The target was a protein from an Acetobacteraceae bacterium that contains a DUF3465 domain, and the sequence used may be just one domain of it. The site was a patch of strands and their neighboring loops, with a mix of charged and aromatic side chains. The binder was a helical miniprotein of 76 residues.

Target sequence: MAVEMPANCDNSAFLKEEASNAQNYFQRRAPDMPVHICGEVTRTFPAKKTRSGRHFYFLLNIVPHKAIRIVVNLDEMQNHRPYIRVGDRVEVQGRYYYDNPHSQGVDWTHHGTSQKWGWPGFVAVNGQKFD

Starting binder: MSLYEQLLQSDDFQDLAEEMEGAGVPRARLERLLAEFVAEARRRGYTSATIKDFEEWIMQNPDAPAARRALRRIIN

Predicted complex (target, then binder):
């Protein structure tokens, strides 16, 4: 029952789960799952202030012609906020969510604030880790 | 008061419950989840906890997909 965060970037594991969700959308109510993916930033979007903080969004290309939406809560970063631009190499550890083909992505890309129920999310930009 | 009652009566829980109800999670369901959380906290030997602890437990709870989805929408 415990779900472990993958220790290293594993785009193949993510792609298997994404394909399973897309293939069996109505028959599966797959839980959110921890993932560790990496790739190149192909598009960024304007930051948005939400209830939980200022959020930044971008598309991460993890294999040719396949990008996934990444959500970063800038206000939850412990030390410094990342600067993320098109062309950057990015590695993320977070939570994959899938509601439907048009509402999916990876969020919770920062450390958890609960000492009791910790979460090891992060984003690394060109080798520099932020969490 | 019990840990459950302390959390249930807290301002933080009332705020969360109101937002979660607006996102489609009935208050009764959230209260049952809170009871489950407290039971888990007790099993781990904790005598105190916060609503932030509860929220992060929800976000990692595989058996509460609707609550996880609602909470994600509130905070994202």
């Amino acid at each position: 029952m415990a779900v472990e965060m993958p220790a290293n970037c594993d785009n193949s594991a993510f792609l298997k789960e994404e394909a399973s969700n897309a293939q069996n959308y109505f028959q599966r109510r797959a839980p959110d799952m921890p993932v560790h993916i990496c790739g190149e930033v192909t598009r960024t979007f304007p930051a948005k202030k939400t209830r939980s903080g200022r959020h930044f969004y971008f598309l991460l290309n993890i294999v040719p012609h396949k990008a996934i939406r990444i959500v970063v809560n800038l206000d939850e970063m412990q030390n410094h906020r990342p600067y993320i631009r098109v062309g950057d190499r990015v590695e993320v550890q977070g939570r994959y969510y899938y509601d439907n083909p048009h509402s999916q992505g990876v969020d919770w890309t920062h450390h958890g604030t609960s000492q009791k129920w910790g979460w090891p999310g992060f984003v690394a930009v060109n080798g520099q880790k932020f969490d | 008061m019990s840990l459950y009652e302390q959390l249930l009566q807290s301002d933080d829980f009332q705020d969360l419950a109101e937002e979660m109800e607006g996102a489609g999670v009935p208050r009764a369901r959230l209260e049952r989840l809170l009871a489950e959380f407290v039971a888990e906290a007790r099993r781990r030997g904790y005598t105190s906890a916060t609503i932030k602890d509860f929220e992060e437990w929800i976000m990692q709870n595989p058996d509460a997909p609707a609550a996880r989805r609602a909470l994600r929408r509130i905070i994202n």

Every structure and binding outcome here was computed from a predicted complex, and none was measured. Each variant was built on the best design so far, the baseline, and compared with it.

In the starting complex, the binder's second helix met target Arg51, and its third and fourth helices lay against the target loop from Trp108 to Trp119. Its fifth helix faced target Asp32, Tyr97 and Asp99, and its C-terminal residues hydrogen bonded to target Thr50, Ser52, His55 and Asp107.

Carrying Glu18Arg and Ile74Val, the binder was predicted to attach more firmly. Position 18, in the second helix, had no stable contact either way, and Val74, in the fifth, rested against target Arg51 as isoleucine had. Binder Asp12 gained a salt bridge to Arg51 and binder Leu16 packed against it, while some contacts with target Trp108, Gly112 and Lys116 disappeared. A better fit around Arg51 may explain the gain, though neither change was tested alone. Both entered the baseline.

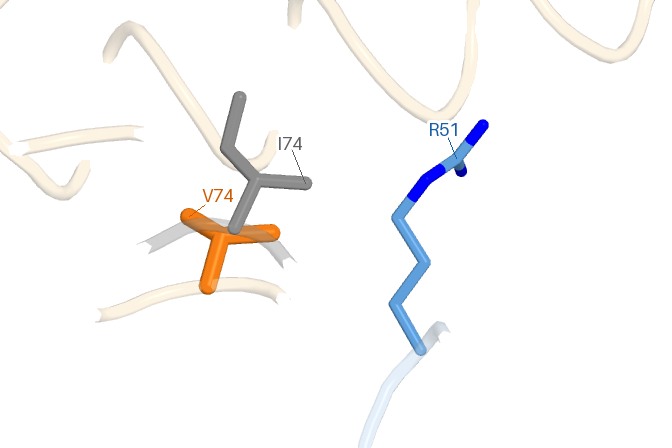
Ile74Val beside target Arg51, with the old side chain in gray, the new one in orange and target residues in blue. In every panel, a dashed line is a polar contact in that particular model; the text counts only contacts that most of the models share.

The next variant combined Pro62Gln and Arg68Tyr, and the computed outcome was a steep decline in binding. Pro62, in the loop before the fifth helix, and Arg68, within that helix, had both touched target Pro31, and Arg68 had formed a salt bridge with target Asp32. The variant could not be placed reliably on the target. Tyrosine cannot supply that charge pair, and glutamine may have loosened the loop, so either could have contributed.

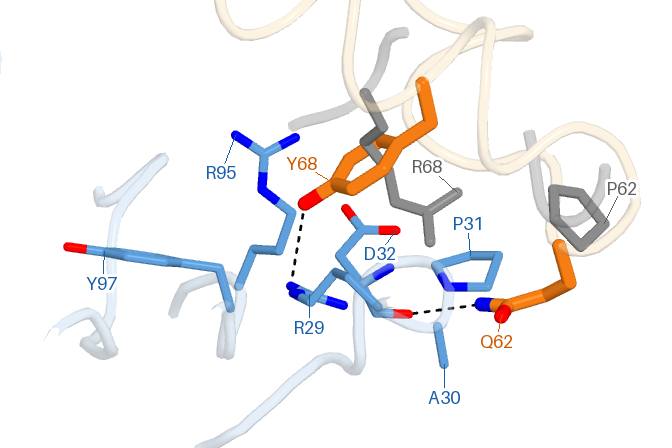
Arg68Tyr and Pro62Gln with target Arg29, Ala30, Pro31, Asp32, Arg95 and Tyr97.

Under Gln60Gly, predicted binding was roughly preserved. Gln60, in the fourth helix, had leaned on target Trp108, and glycine made no lasting contact. Binder Glu56 gained a hydrogen bond to Trp108 and binder Ile75 packed against it, which may have compensated. The baseline kept glutamine.

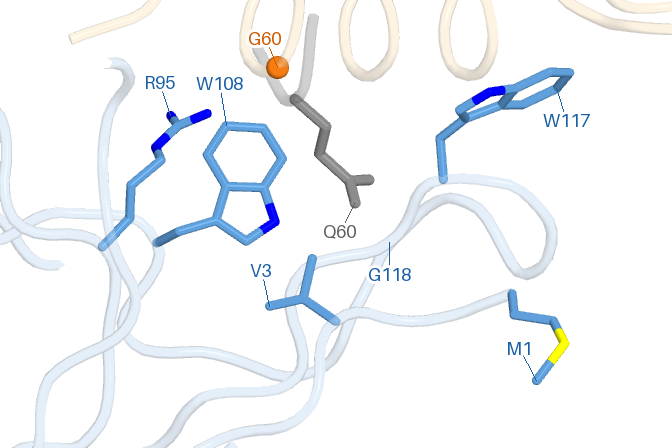
Gln60Gly with nearby target residues, including Arg95, Trp108 and Trp117.

Adding Val74Ile and Asn76Phe was expected to make binding weaker. Val74 had touched target Arg51. The terminal Asn76 had packed against target Val71 and Asp107, hydrogen bonding to Asp107 and, through its backbone, to target Tyr57. No dependable complex emerged. Since the starting design had accommodated Ile74, the likelier cause was phenylalanine, which is bulky and has no side-chain hydrogen bond to offer an aspartate.

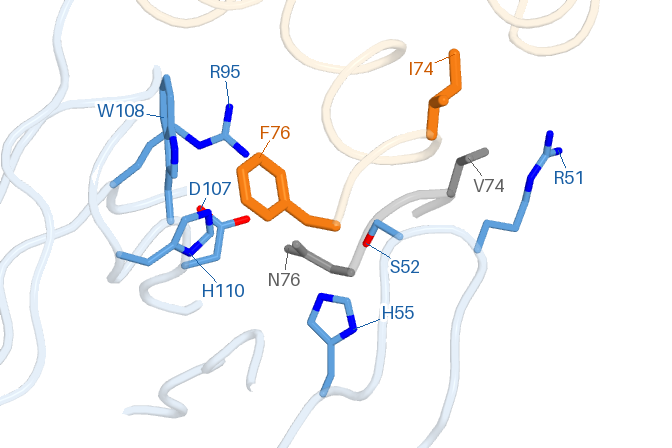
Asn76Phe and Val74Ile with target residues including Arg51, His55, Asp107 and Trp108.

After Asp63Glu, the modelled binder held on about as tightly as the baseline. Neither residue at this loop position engaged the target consistently, so lengthening the acidic side chain apparently mattered little. The change was not kept.

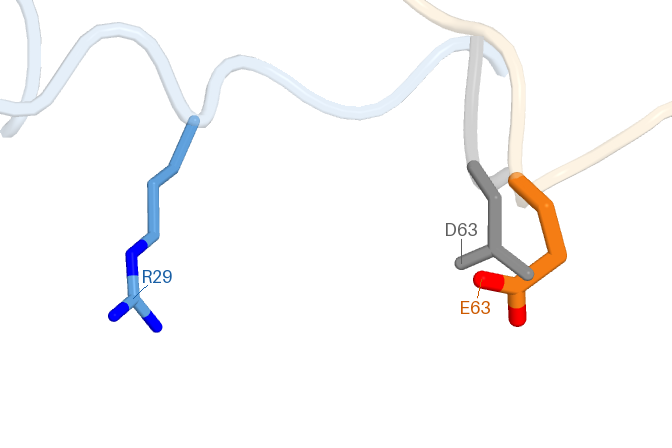
Asp63Glu near target Arg29.

With Pro62Val, the binder was predicted to attach with about equal firmness. Valine kept proline's contact with target Pro31 and also reached target Ala30, while binder Glu56 stopped packing against target Ser114. Another small nonpolar residue seemed to serve here, which suggested that proline's ring was not essential. Proline stayed in the baseline.

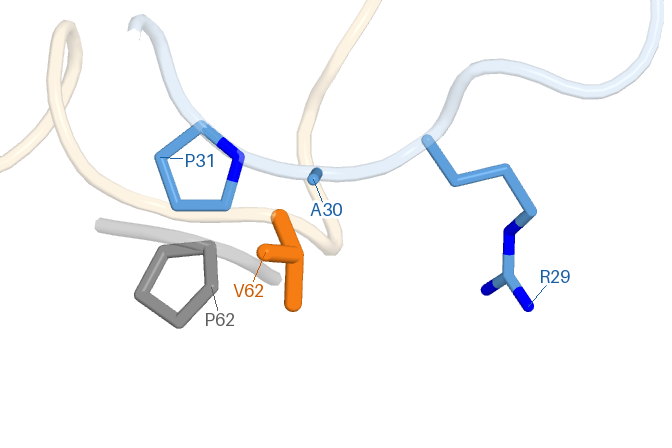
Pro62Val with target Arg29, Ala30 and Pro31.

Glu55Trp came next, and the computed result was a decline in binding. Glu55, in the fourth helix, had formed a salt bridge with target Arg51, and with tryptophan the binder's position became uncertain. An indole ring can stack on arginine, but here it apparently could not make up for the negative charge.

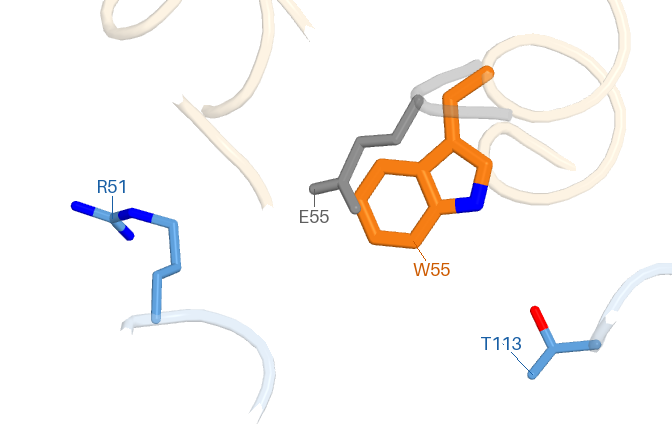
Glu55Trp with target Arg51 and Thr113.

Under Leu16Tyr and Arg68Glu, predicted binding was impaired, and there was no trustworthy pose to inspect. Leu16, in the second helix, had packed against target Arg51, where a larger ring might not fit. Arg68 had touched target Pro31 and paired with target Asp32, which glutamate would be expected to repel. Their separate effects were unknown.

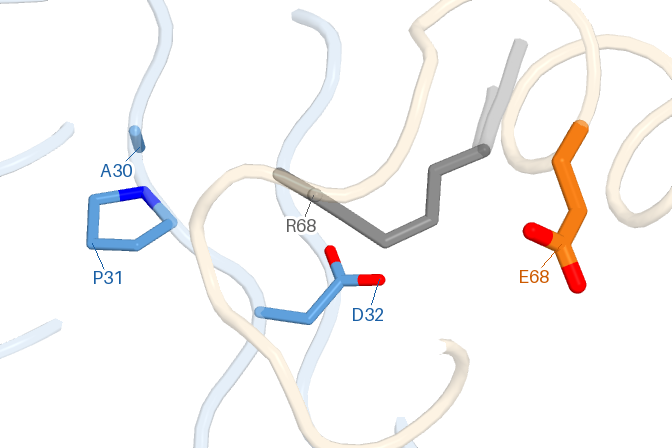
Arg68Glu with target Ala30, Pro31 and Asp32.

Adding Leu16Asn alone was expected to weaken binding. Leucine had rested against target Arg51, whereas the asparagine variant had no well-defined placement. Arginine has a hydrocarbon stem below its charged tip, and a nonpolar neighbor probably suited it better than a short amide. Asparagine is also a poorer helix former.

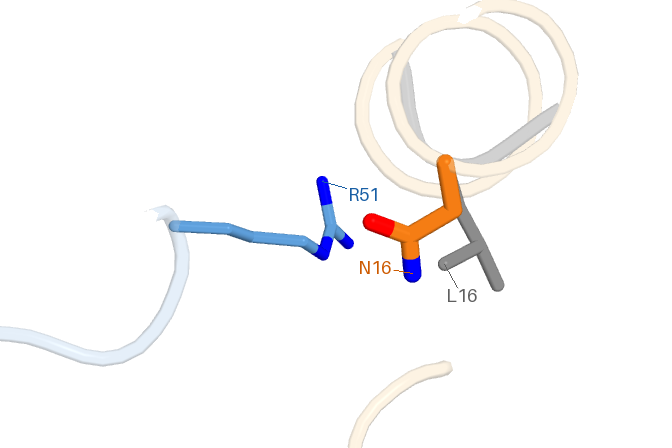
Leu16Asn beside target Arg51, with the variant laid onto the earlier design's pose.

After Glu19Phe and Asn76Gln, the modelled binder held on more loosely than the baseline, with no convincing docked arrangement. Phenylalanine removed the charge that Glu19, in the second helix, had paired with target Arg51 while packing against it. Glutamine kept the amide of Asn76 but extended it, possibly spoiling the fit against target Tyr57, Val71 and Asp107. Either could account for the loss.

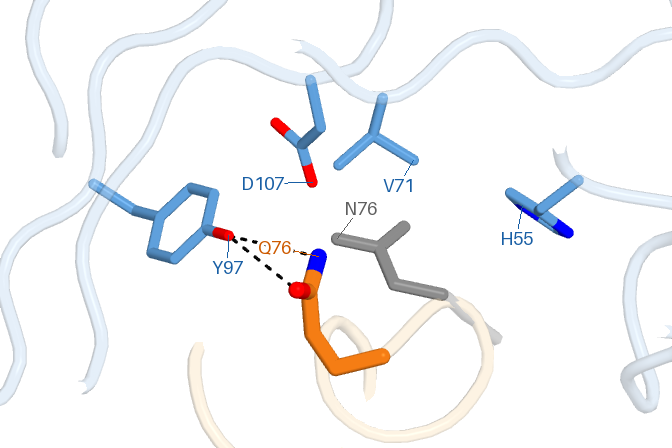
Asn76Gln with target His55, Val71, Tyr97 and Asp107.

Carrying Leu16Tyr and Glu56Arg, the binder was predicted to attach far less firmly and could not be positioned with confidence. Leu16 had lain against target Arg51. Glu56, in the fourth helix, had packed against target Trp108 and Ser114 and accepted hydrogen bonds from the backbone of Thr113 and Ser114, as well as bonding to the Thr113 side chain. Arginine is a donor and would be a poor substitute, although the accompanying tyrosine prevented a firm attribution.

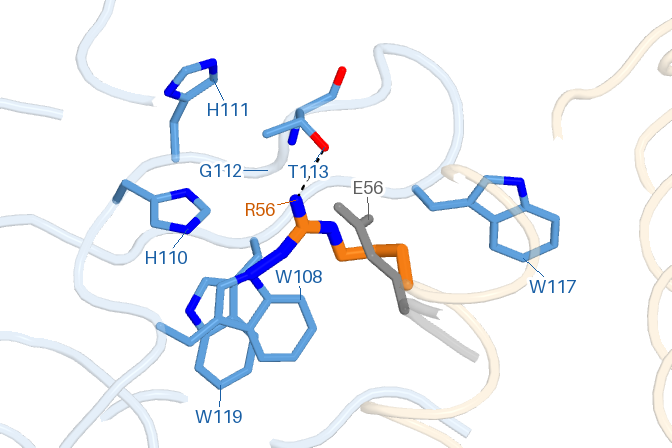
Glu56Arg with target residues including Trp108, Gly112, Thr113 and Trp117.

Leu16Asp was then paired with Tyr46Leu, and computed binding fell sharply, leaving no reliable pose. Aspartate might seem a natural partner for target Arg51, but like asparagine it lacks leucine's nonpolar surface. Tyr46, in the loop after the third helix, had packed against target Lys116, and leucine may not have reproduced that fit. The loss could not be divided between them.

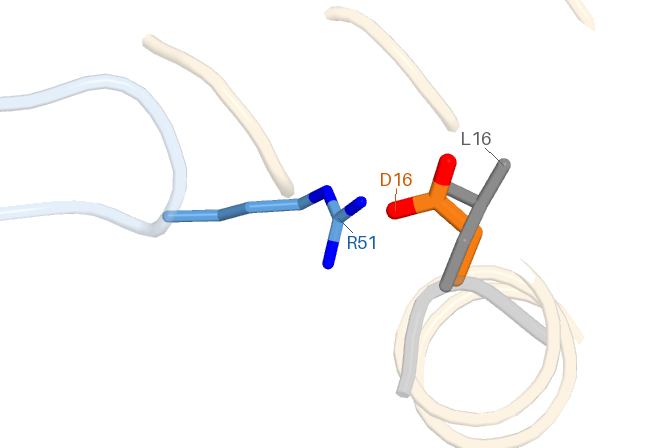
Leu16Asp beside target Arg51, with the variant laid onto the earlier design's pose.

Under Ala41Gln, predicted binding improved. Alanine, in the third helix, had made no regular contact, whereas the longer glutamine hydrogen bonded to target Gln115. That pairing of amides plausibly helped, though the interface also shifted. Binder Gln60 now touched target Lys116 and binder Ile75 touched target Arg51, while binder Arg44 sat near the like-charged Lys116. Binder Phe37 and Arg44 left target Trp117, and binder Glu19 stopped packing against Arg51. This variant became the baseline.

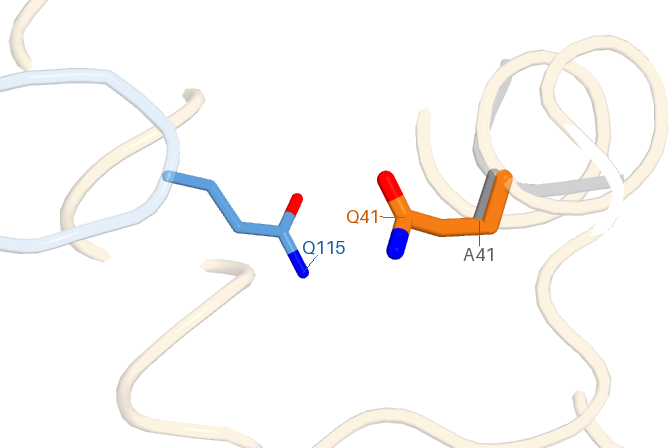
Ala41Gln with target Gln115, showing the old binder laid onto the new pose.

Adding Arg72Val was expected to make binding much weaker. Arg72, in the fifth helix, had formed salt bridges with target Asp32 and Asp99 and lain against target Tyr97, despite the nearby positive charge of target Arg95. The valine variant had no credible placement. A short, neutral side chain presumably could neither reach the aspartates nor balance their charge.

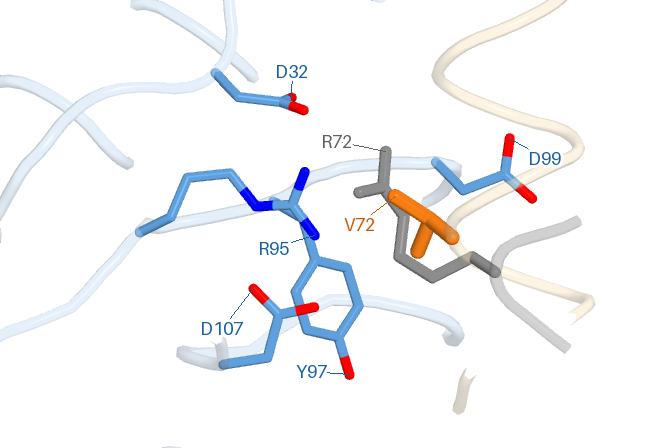
Arg72Val with target Asp32, Arg95, Tyr97, Asp99 and Asp107.

After Glu55Trp and Ile75Leu, the modelled binder held on more loosely than the baseline. Trp55 packed against target Arg51 in place of the salt bridge. Leu75 kept isoleucine's backbone hydrogen bonds to target Thr50, Ser52 and His55 and its packing on Arg51, and also touched Ser52, while binder Asn76 lost its packing on target Asp107. Glu55Trp had already lowered predicted binding alone, making it the stronger suspect.

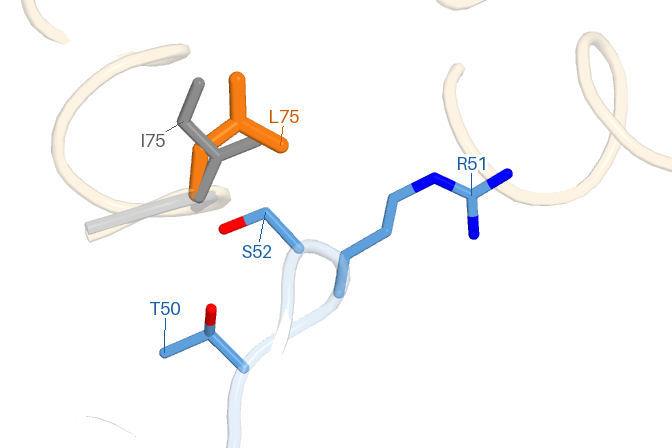
Ile75Leu with target Thr50, Arg51 and Ser52.

With Glu40Asp and Leu71Val, the binder was predicted to attach more firmly. Glu40, in the third helix, had formed a salt bridge with target Lys116, which the shorter aspartate only grazed. Binder position 71, in the fifth helix, made no persistent contact before or after. Elsewhere, binder Arg72 traded target Asp99 for Asp107, binder Tyr46 met target Gln115, and binder Glu19 regained packing on target Arg51 as binder Val74 lost it. These contacts did not clearly explain the gain. Both changes were carried forward.

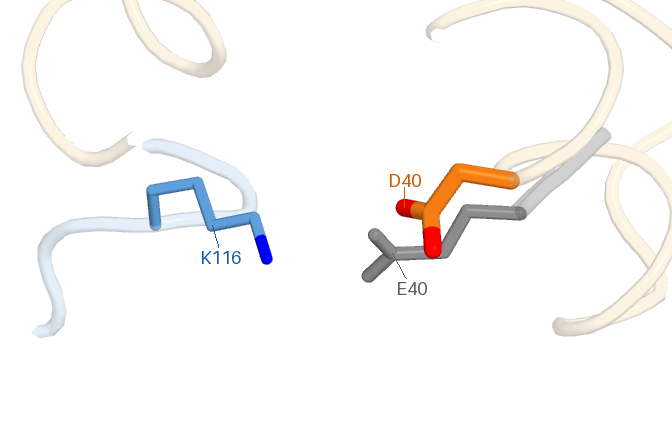
Glu40Asp beside target Lys116.

Glu56Ala and Arg68Ala were made together, and the computed outcome was a large decline, with no secure pose. In this baseline, Glu56 had paired with target Arg95 and packed against Trp108. Arg68, though close to target Arg29, had bridged target Asp32 and Asp99 and hydrogen bonded to the backbone of Ala30. The alanines removed charge and reach at both positions, so neither could be blamed alone.

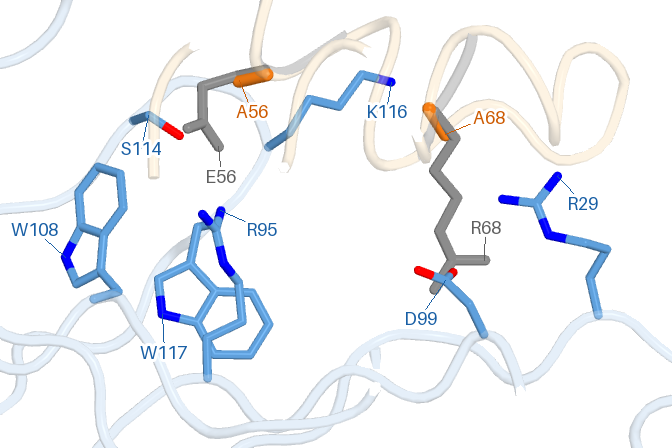
Glu56Ala and Arg68Ala with target residues including Arg29, Arg95, Asp99 and Trp108, with the variant laid onto the earlier design's pose.

Under Asp53Ser, predicted binding was about the same. Asp53, in the fourth helix, had touched target Gln115, and serine made no consistent contact, so that interaction seemed to contribute little. The baseline was unchanged.

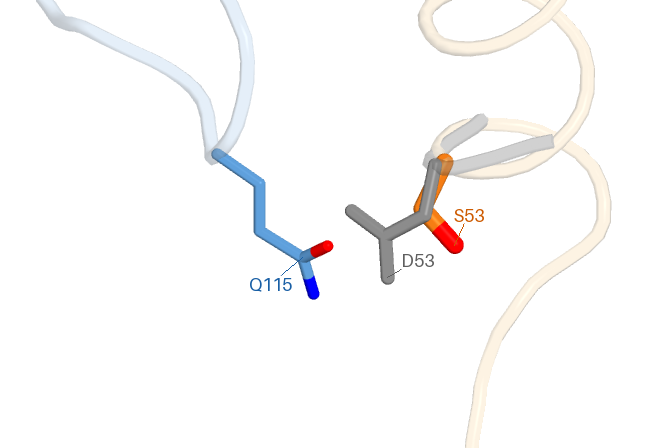
Asp53Ser near target Gln115.

The best design overall therefore carried Glu18Arg, Glu40Asp, Ala41Gln, Leu71Val and Ile74Val. It was predicted to bind far better than the starting design, and its interface was modelled with confidence.

Final binder: MSLYEQLLQSDDFQDLAREMEGAGVPRARLERLLAEFVADQRRRGYTSATIKDFEEWIMQNPDAPAARRAVRRVIN

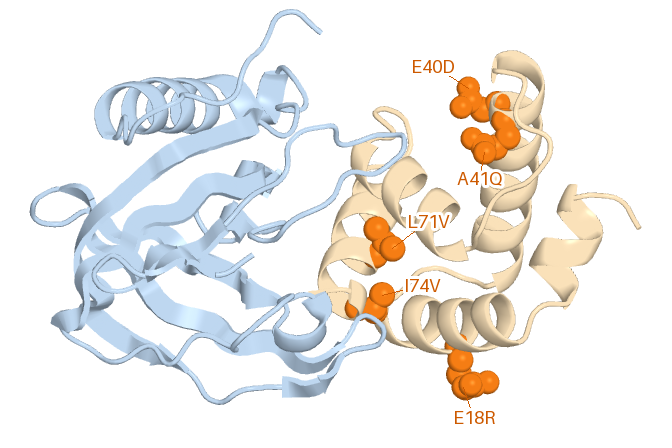
The whole final complex, with the target in pale blue, the binder in pale orange and the side chains that differ from the start as orange spheres.

Taken together, the predictions favored surrounding target Arg51 with both acidic and nonpolar side chains. Binder Asp12 and Glu55 supplied charge, while Leu16, Glu19 and Ile75 packed against it. They also favored long, positive side chains facing target Asp32, Asp99 and Asp107, and a glutamine at binder position 41 within reach of target Gln115. Single changes supported Leu16, Gln41, Glu55 and Arg72 directly.

The case for binder Arg68, for Glu56 against target Arg95 and Trp108, and for a compact amide at position 76 rested on contacts and paired changes, so it was less certain. Binder Val74, Ile75 and Asn76 also anchored the C-terminal end through backbone hydrogen bonds. Positions 53, 60, 62 and 63 tolerated the single changes tried. The predictions argued against short polar residues at binder position 16, trading the acid at 55 for an aromatic ring, and removing the positive charge at 72, and more tentatively against losing the charges at 56 and 68 or enlarging residue 76.